# Editing a helical minibinder against a HIRAN domain protein

The target is a HIRAN domain-containing protein from Bacillales, and the sequence used may be just one domain of it.

Target sequence: MGSSGYGAFGNYKQEGNEDLCFNEIKDVALEDVSRQEYLQNKGRLPVLMEEVCVMDSLHNKRIAVKSVHENLLIGYLPTTYSYLLSCMKKGIRYFGQVNYSTESPIPIVKVTLNAED

The site is a set of strands and their flanking loops, where hydrophobic and polar side chains lie among acidic ones. The binder has 69 residues and two helices rich in arginine and lysine.

Starting binder: SRIERRLKRRLKNFIKTIKRYKRLIKQSKDPKQKRQLKENLRKFIKYNTRIIRRIRRMLKREIRRNKHQ

Backbone model:
């Protein structure tokens, strides 16, 4: 279409570079941390900047995050991140670090994750 | 190019990680944790400096290669 009306919304750049799959997942509190392998086996939470990644397959039907070095499940991503399943089917993987970790008054672990293709 | 964009993304993520380390060091109230973070940041930079130099060279070559297409 030579003279499309699409100019009314401005010029859109290449959409692939701003794909939702490549948005940073910042400061995300993991769920169910108190019941998972990491805390149960280590008796402590992950340390700040400990390397983490999203697991390759679902655990308990949820998207799980593990410590890279300890190879222990830390907790689950909130269900608002279920869109990552389609991204991971494309071969995209997610790595990052722990950027918040406190044991009291309740265990809280937050991570920041970025896509790697 | 797709390769160029991937390499740029890796550089951006490296810089973001360093910034996050620095913020956490500044915010830390525990001297032991602060010392550990500083040491780990130094190791992170040392290890990744070679990788980042390689990525920069690869990016330069990729940009030059794309000019000759």
């Amino acid at each position: 279409m030579g003279s499309s009306g699409y100019g009314a919304f401005g010029n859109y750049k290449q959409e692939g570079n701003e794909d939702l799959c490549f948005n940073e997942i910042k400061d995300v509190a993991l769920e169910d941390v108190s019941r998972q392998e990491y805390l149960q086996n280590k008796g402590r939470l992950p340390v700040l900047m400990e390397e983490v990644c999203v697991m390759d397959s679902l655990h308990n039907k949820r998207i799980a995050v593990k410590s890279v070095h300890e190879n222990l499940l830390i907790g689950y991503l909130p269900t608002t991140y279920s869109y990552l399943l389609s991204c991971m089917k494309k071969g995209i993987r997610y790595f990052g670090q722990v950027n918040y970790s406190t044991e009291s008054p309740i265990p809280i672990v937050k991570v920041t994750l970025n896509a790697e293709d | 190019s797709r390769i160029e964009r991937r390499l740029k993304r890796r550089l951006k993520n490296f810089i973001k990680t360093i910034k996050r380390y620095k913020r956490l060091i500044k915010q830390s109230k525990d001297p032991k944790q602060k010392r550990q973070l500083k040491e780990n940041l130094r190791k992170f930079i040392k290890y990744n400096t070679r990788i980042i130099r390689r990525i920069r060279r690869m990016l330069k070559r990729e940009i030059r290669r794309n000019k000759h297409q």

At the start, helix 1 does most of the binding: its R6 and R9 meet target D117, K16 pairs with target E24, and Y21 and L24 rest on target M49. Helix 2 touches target L48. All structures and effects on binding here are computed, not measured in a laboratory. Each variant is made from, and compared with, the best design so far, called the reference.

## R5Y and L24S

When R5Y and L24S are introduced, the predicted complex is weaker. Both lie in helix 1, where R5 has no steady partner and L24 rests against target M49 and N99. Losing that hydrophobic contact to a small, polar serine is a plausible cause, but the variant cannot be placed reliably and the edits are not separated.

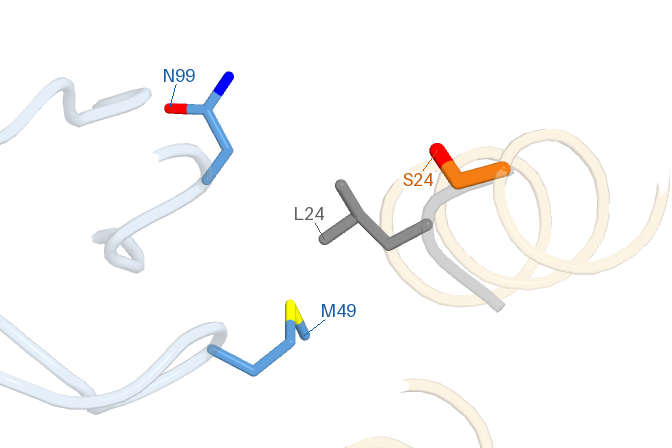
L24S beside target M49 and N99, with the old side chain gray, the new one orange and target residues blue. These views use one predicted model apiece and draw its polar contacts as dashes; only those that persist from model to model count as bonds in the text.

## N13H

If the binder is edited by N13H, it is expected to bind less strongly. The asparagine, midway along helix 1, lies against target N114. A rigid imidazole may fit there less well, though the binding geometry is too uncertain to show why.

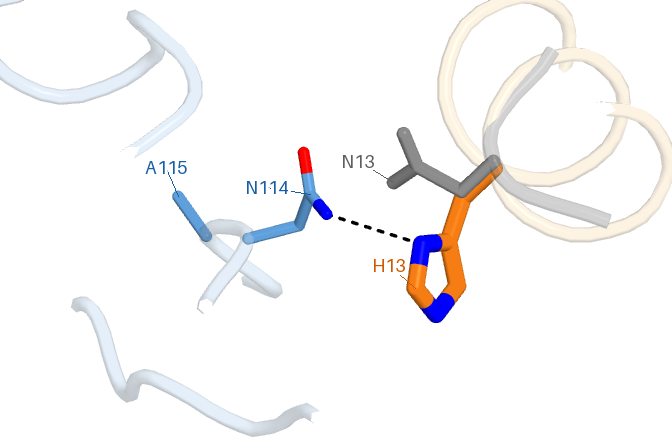
N13H with target N114 and A115.

## R20H

For R20H, predicted affinity falls far below the reference. R20 reaches from helix 1 to hydrogen-bond with target Q97 and lean on target T112. Histidine is shorter and mostly neutral, so it probably replaces neither the reach nor the charge, and no dependable pose emerges.

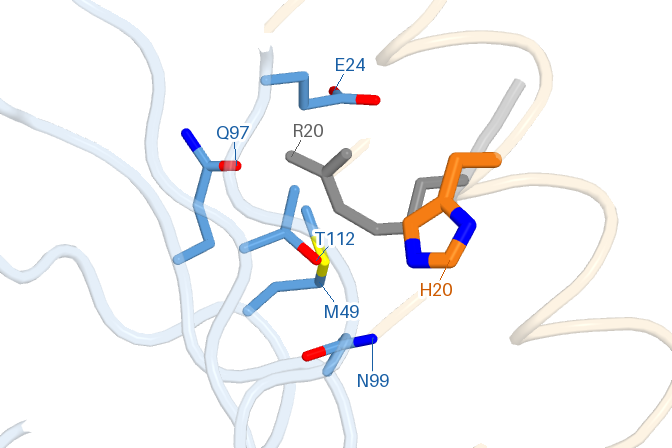
R20H laid onto the reference pose, with target E24, M49, Q97, N99 and T112.

## R6K and N13I

With R6K and N13I introduced, the modelled complex is about as tight as before. K6 forms a salt bridge with target E116 and a hydrogen bond to the D117 backbone, while I13 keeps target N114 and adds F95. The binder shifts, bringing its R10 to target F95 and E116 but taking R20 off target Q97 and T112. Gains and losses seem to cancel, and the starting design remains the reference.

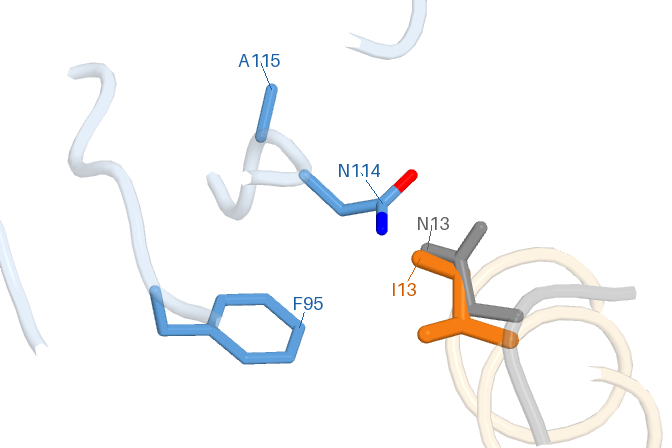
N13I with target F95, N114 and A115.

## R6Y, N13Q and R20H

Given R6Y, N13Q and R20H, the binder is predicted to bind far less strongly. These helix 1 positions previously met target D117, N114 and Q97, respectively, and their new contacts cannot be assigned. R20H causes a large decline alone, so this says little about the other two edits.

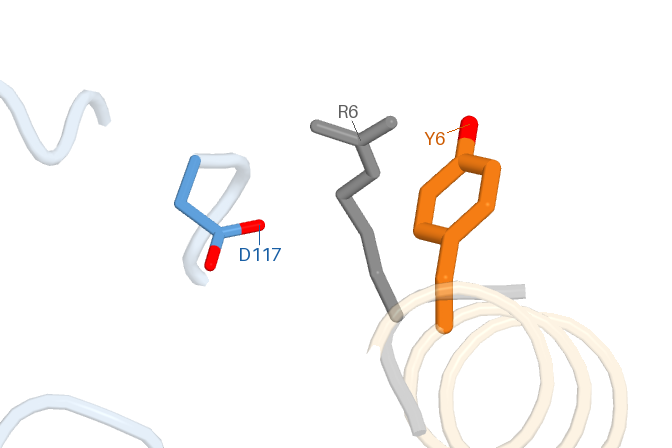
R6Y laid onto the reference pose, beside target D117.

## R20Y and L24E

Computed affinity with R20Y and L24E declines steeply. Tyrosine replaces the arginine that bonds to target Q97, and glutamate puts a charge where leucine covered target M49 and N99. A carboxylate would be costly to bury against methionine, but without a trustworthy pose either edit could be responsible.

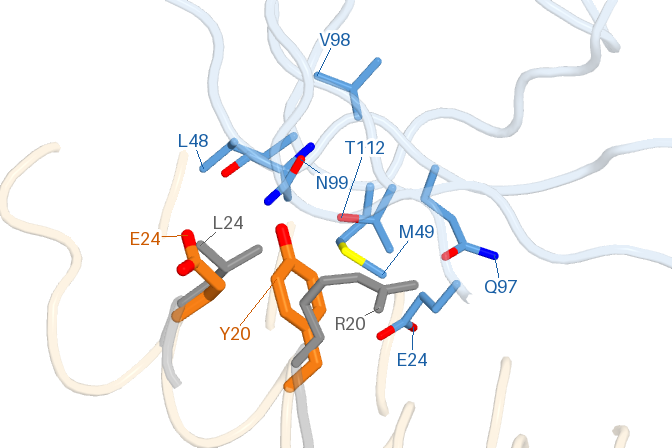
R20Y and L24E laid onto the reference pose, with target residues including M49, Q97, N99 and T112.

## R9E, L24F and L37F

When R9E, L24F and L37F go in together, the predicted complex is much weaker. R9 lay on target F22 and paired with D117, which glutamate would tend to repel. Leucines 24 and 37, one on each helix, met target M49 and L48, where phenyl rings may be too bulky. Both ideas are tentative, since the variant's placement is uncertain.

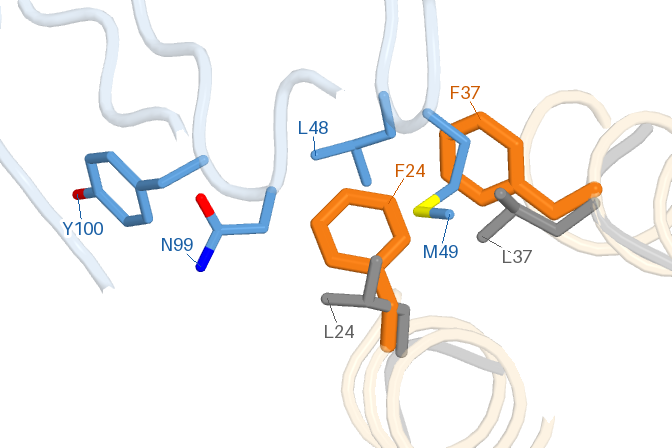
L24F and L37F laid onto the reference pose, with target L48, M49, N99 and Y100.

## R9K

If the only edit is R9K, the binder is expected to bind less strongly. Lysine keeps the charge that suits target D117 but lacks the flat guanidinium group, which may fit better beside target F22. The new contacts are unresolved, but charge alone seems insufficient here.

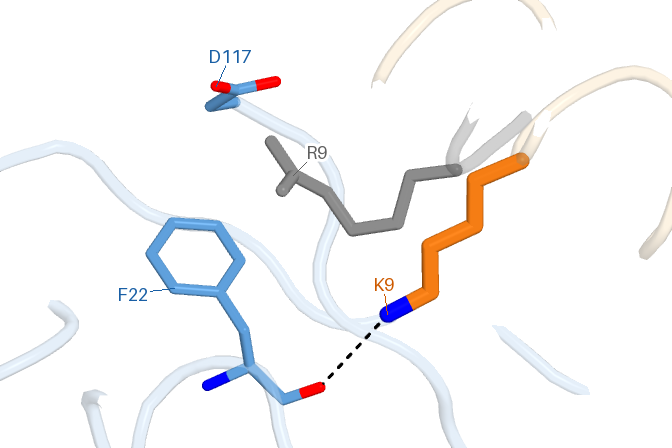
R9K with target F22 and D117.

## T17I and N40L

For T17I with N40L, predicted affinity improves greatly. On helix 1, T17 only grazed target M49 and Q97, whereas I17 sits against Q97. On helix 2, N40 had no steady partner, whereas L40 packs against target M49 and E50.

The pose shifts: binder Y21 hydrogen-bonds to the target M49 backbone, L24 reaches target L48, and K43 meets target H69. Added nonpolar packing from the two helices apparently outweighs losing R9's salt bridge and R20's hold on target Q97 and T112. Both edits are carried forward in the new reference.

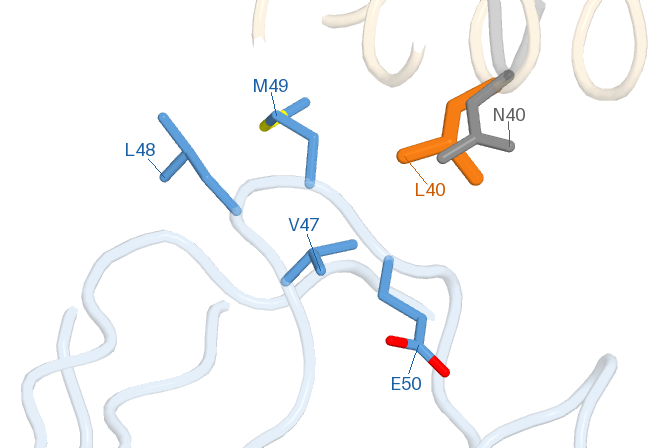
N40L with target V47, L48, M49 and E50, the old binder laid onto the new pose.

## Y21V and Q33S

Once Y21V and Q33S are introduced, the modelled complex is far weaker and its geometry unreliable. Y21 both covered target M49 and bonded to its backbone, while Q33 on helix 2 only brushed target L48. Valine has neither the ring nor the hydroxyl, making Y21V the likelier cause, though it is not tested alone.

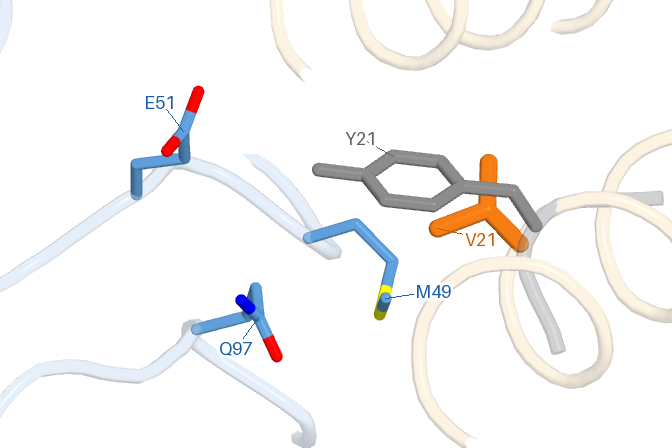
Y21V laid onto the reference pose, with target M49, E51 and Q97.

## I17L and Q36M

Edited by I17L and Q36M, the binder is predicted to bind less strongly. L17 still meets target Q97, and M36 on helix 2 meets target V47 as the glutamine did. The salt bridge from binder K16 to target E24 disappears, but contacts at the edited positions do not explain the decline.

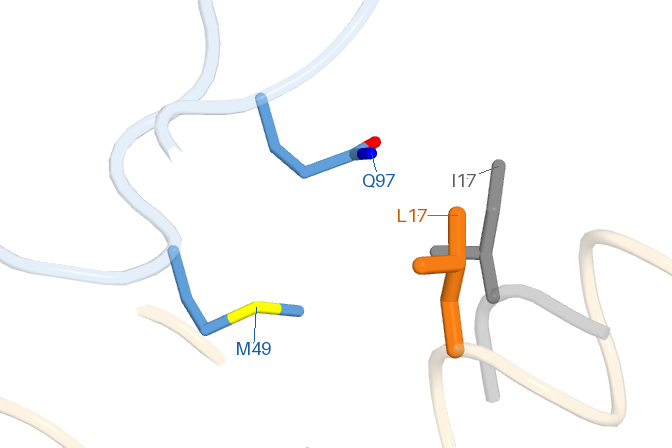
I17L with target M49 and Q97.

## R6Q, K16E and L37D

Computed affinity drops sharply with R6Q, K16E and L37D. In the reference, R6 and K16 form salt bridges with target D117 and E24, and L37 lies on target M49. The edits remove a positive charge, reverse another and put an acid at a hydrophobic contact. Each could hurt, and there is no reliable pose to distinguish them.

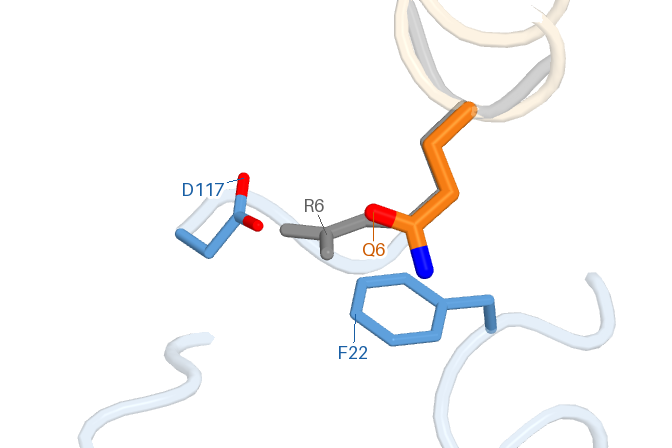
R6Q laid onto the reference pose, with target F22 and D117.

## R10Y and L40A

When R10Y and L40A are introduced, the predicted complex is much weaker. R10 on helix 1 paired with target D117, and L40 covered target M49 and E50; neither replacement keeps a steady contact. The binder shifts and picks up contacts with target D117, V68 and E51 through other residues, evidently too little to compensate. The lost charge, the lost bulk or both may matter.

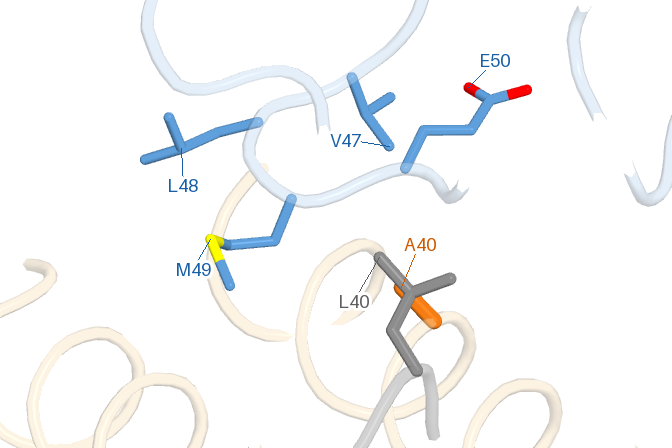
L40A with target V47, L48, M49 and E50.

## I15P, K16R and L41F

If the binder receives I15P, K16R and L41F, it is expected to bind more strongly. R16 keeps the salt bridge with target E24, and positions 15 and 41 have no steady target contact before or after. The pose shifts, bringing binder R2 and R5 to target D117 and R6 to target E116.

Proline usually strains or bends a helix, so it might reorient the start of helix 1, and F41 might alter packing within the binder. No single edit can be credited, and all three join the reference.

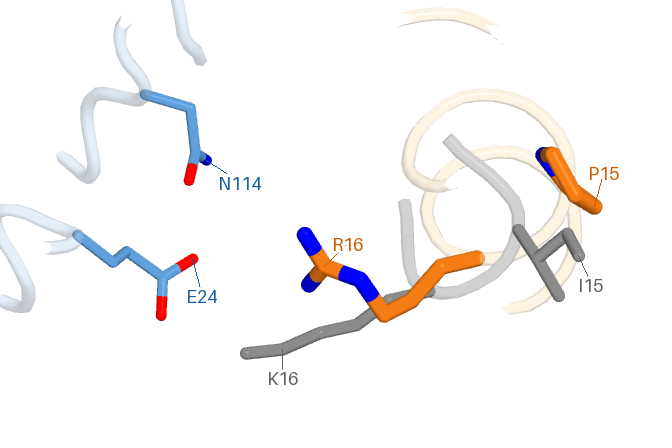
K16R and I15P with target E24 and N114.

## I17Q, R35A and Q36T

For I17Q, R35A and Q36T, predicted affinity falls far below the reference. Q17 only skims target M49 and Q97, losing isoleucine's packing. On helix 2, position 35 stays clear of the target and 36 remains marginal. Binder K43 gains a salt bridge to target E70, but R5, R9 and L37 let go of target D117, F22 and M49, respectively. A long polar side chain at 17 may unsettle the interface, although R35A could also contribute.

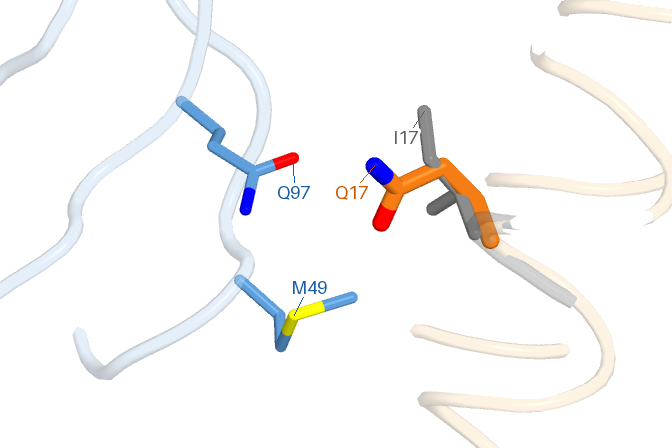
I17Q with target M49 and Q97, the old binder laid onto the new pose.

## N13Y

With N13Y introduced, the modelled complex is tighter. In the reference, N13 hardly reaches target N114. Tyrosine lies against target F95 and hydrogen-bonds to target Q97, and binder R10 also settles on F95. A large ring tipped with a hydroxyl seems to suit this mixed surface, offering a combination that the earlier histidine, isoleucine and glutamine lack. The edit is carried forward.

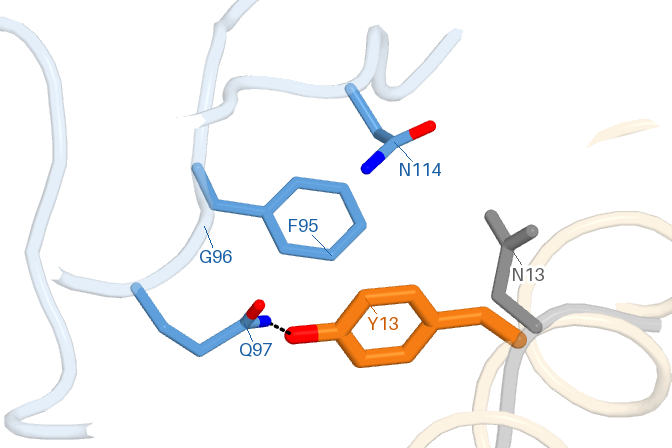
N13Y with target F95, G96, Q97 and N114.

## K12A, I17T and I18V

If edited by K12A, I17T and I18V, the binder is predicted to bind about as strongly. Helix 1 positions 12 and 18 have no steady target partner either way. T17 returns to a glancing contact with target M49 and Q97, and R16 loses its salt bridge to target E24. Neither I17 nor that bridge appears essential in this background, which hints that N40L mattered more in the earlier pair. The reference is unchanged.

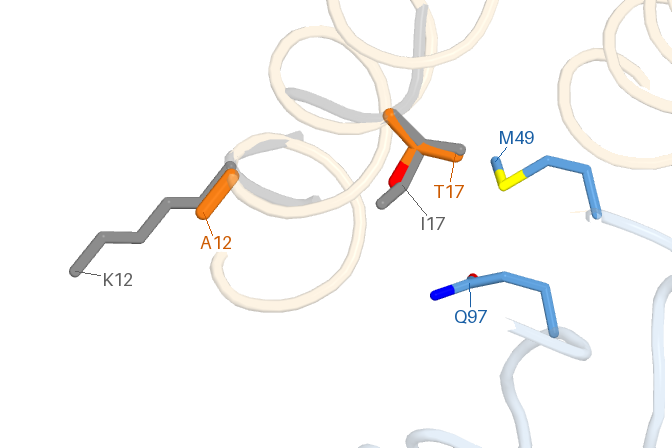
I17T and K12A with target M49 and Q97.

## Q36T and E62D

Computed affinity with Q36T and E62D shows little departure from the reference. On helix 2, either residue at 36 only brushes target V47, and neither acid at 62 engages the target. This tolerance suggests that I17Q or R35A caused the earlier decline involving Q36T. Neither edit is kept.

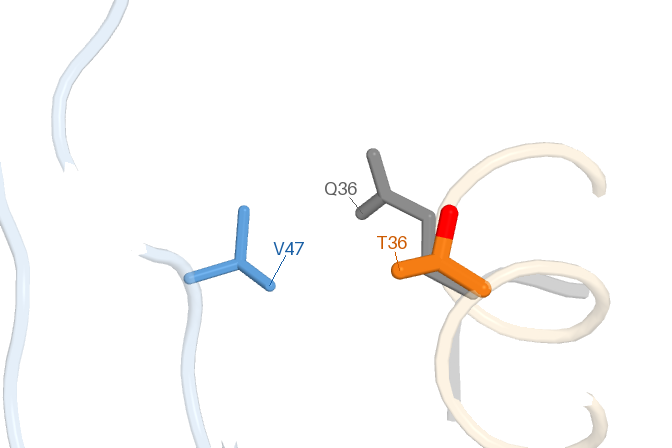
Q36T beside target V47.

## The final design

The best design carries N13Y, I15P, K16R, T17I, N40L and L41F, and is predicted to bind far more strongly than the start, with a confidently modelled interface.

Final binder: SRIERRLKRRLKYFPRIIKRYKRLIKQSKDPKQKRQLKELFRKFIKYNTRIIRRIRRMLKREIRRNKHQ

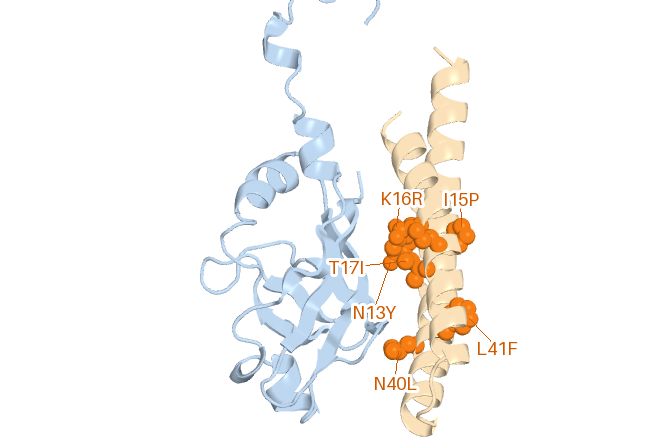
The whole final complex, with the target pale blue, the binder pale orange and side chains that differ from the start as orange spheres.

## What this target wants

The predictions favor hydrophobic packing around target M49 from both helices: leucines at binder positions 24, 37 and 40, and a tyrosine at 21 that also bonds to the target backbone. They favor another tyrosine at 13, spanning target F95 and Q97, the only gain traced to a single edit. At 17, beta-branched isoleucine or threonine serves, while variants carrying leucine or glutamine fare worse. Binder K43, F44, Y47 and N48 extend the interface over target E51, V68 and H69, though no edit tests them.

Along helix 1, the predictions favor positive side chains facing the target's acids: arginines at 2, 5, 6 and 10 near target E116 and D117, and a basic residue at 16 near target E24. Arginine is preferred to lysine at 9 and to histidine at 20, at least in the starting design.

The changes to avoid, judging mostly from combined edits, are acids at binder positions 9, 16, 24 or 37, small side chains at 21, 24 or 40, and possibly phenylalanines at 24 and 37. All accompany weaker predicted binding.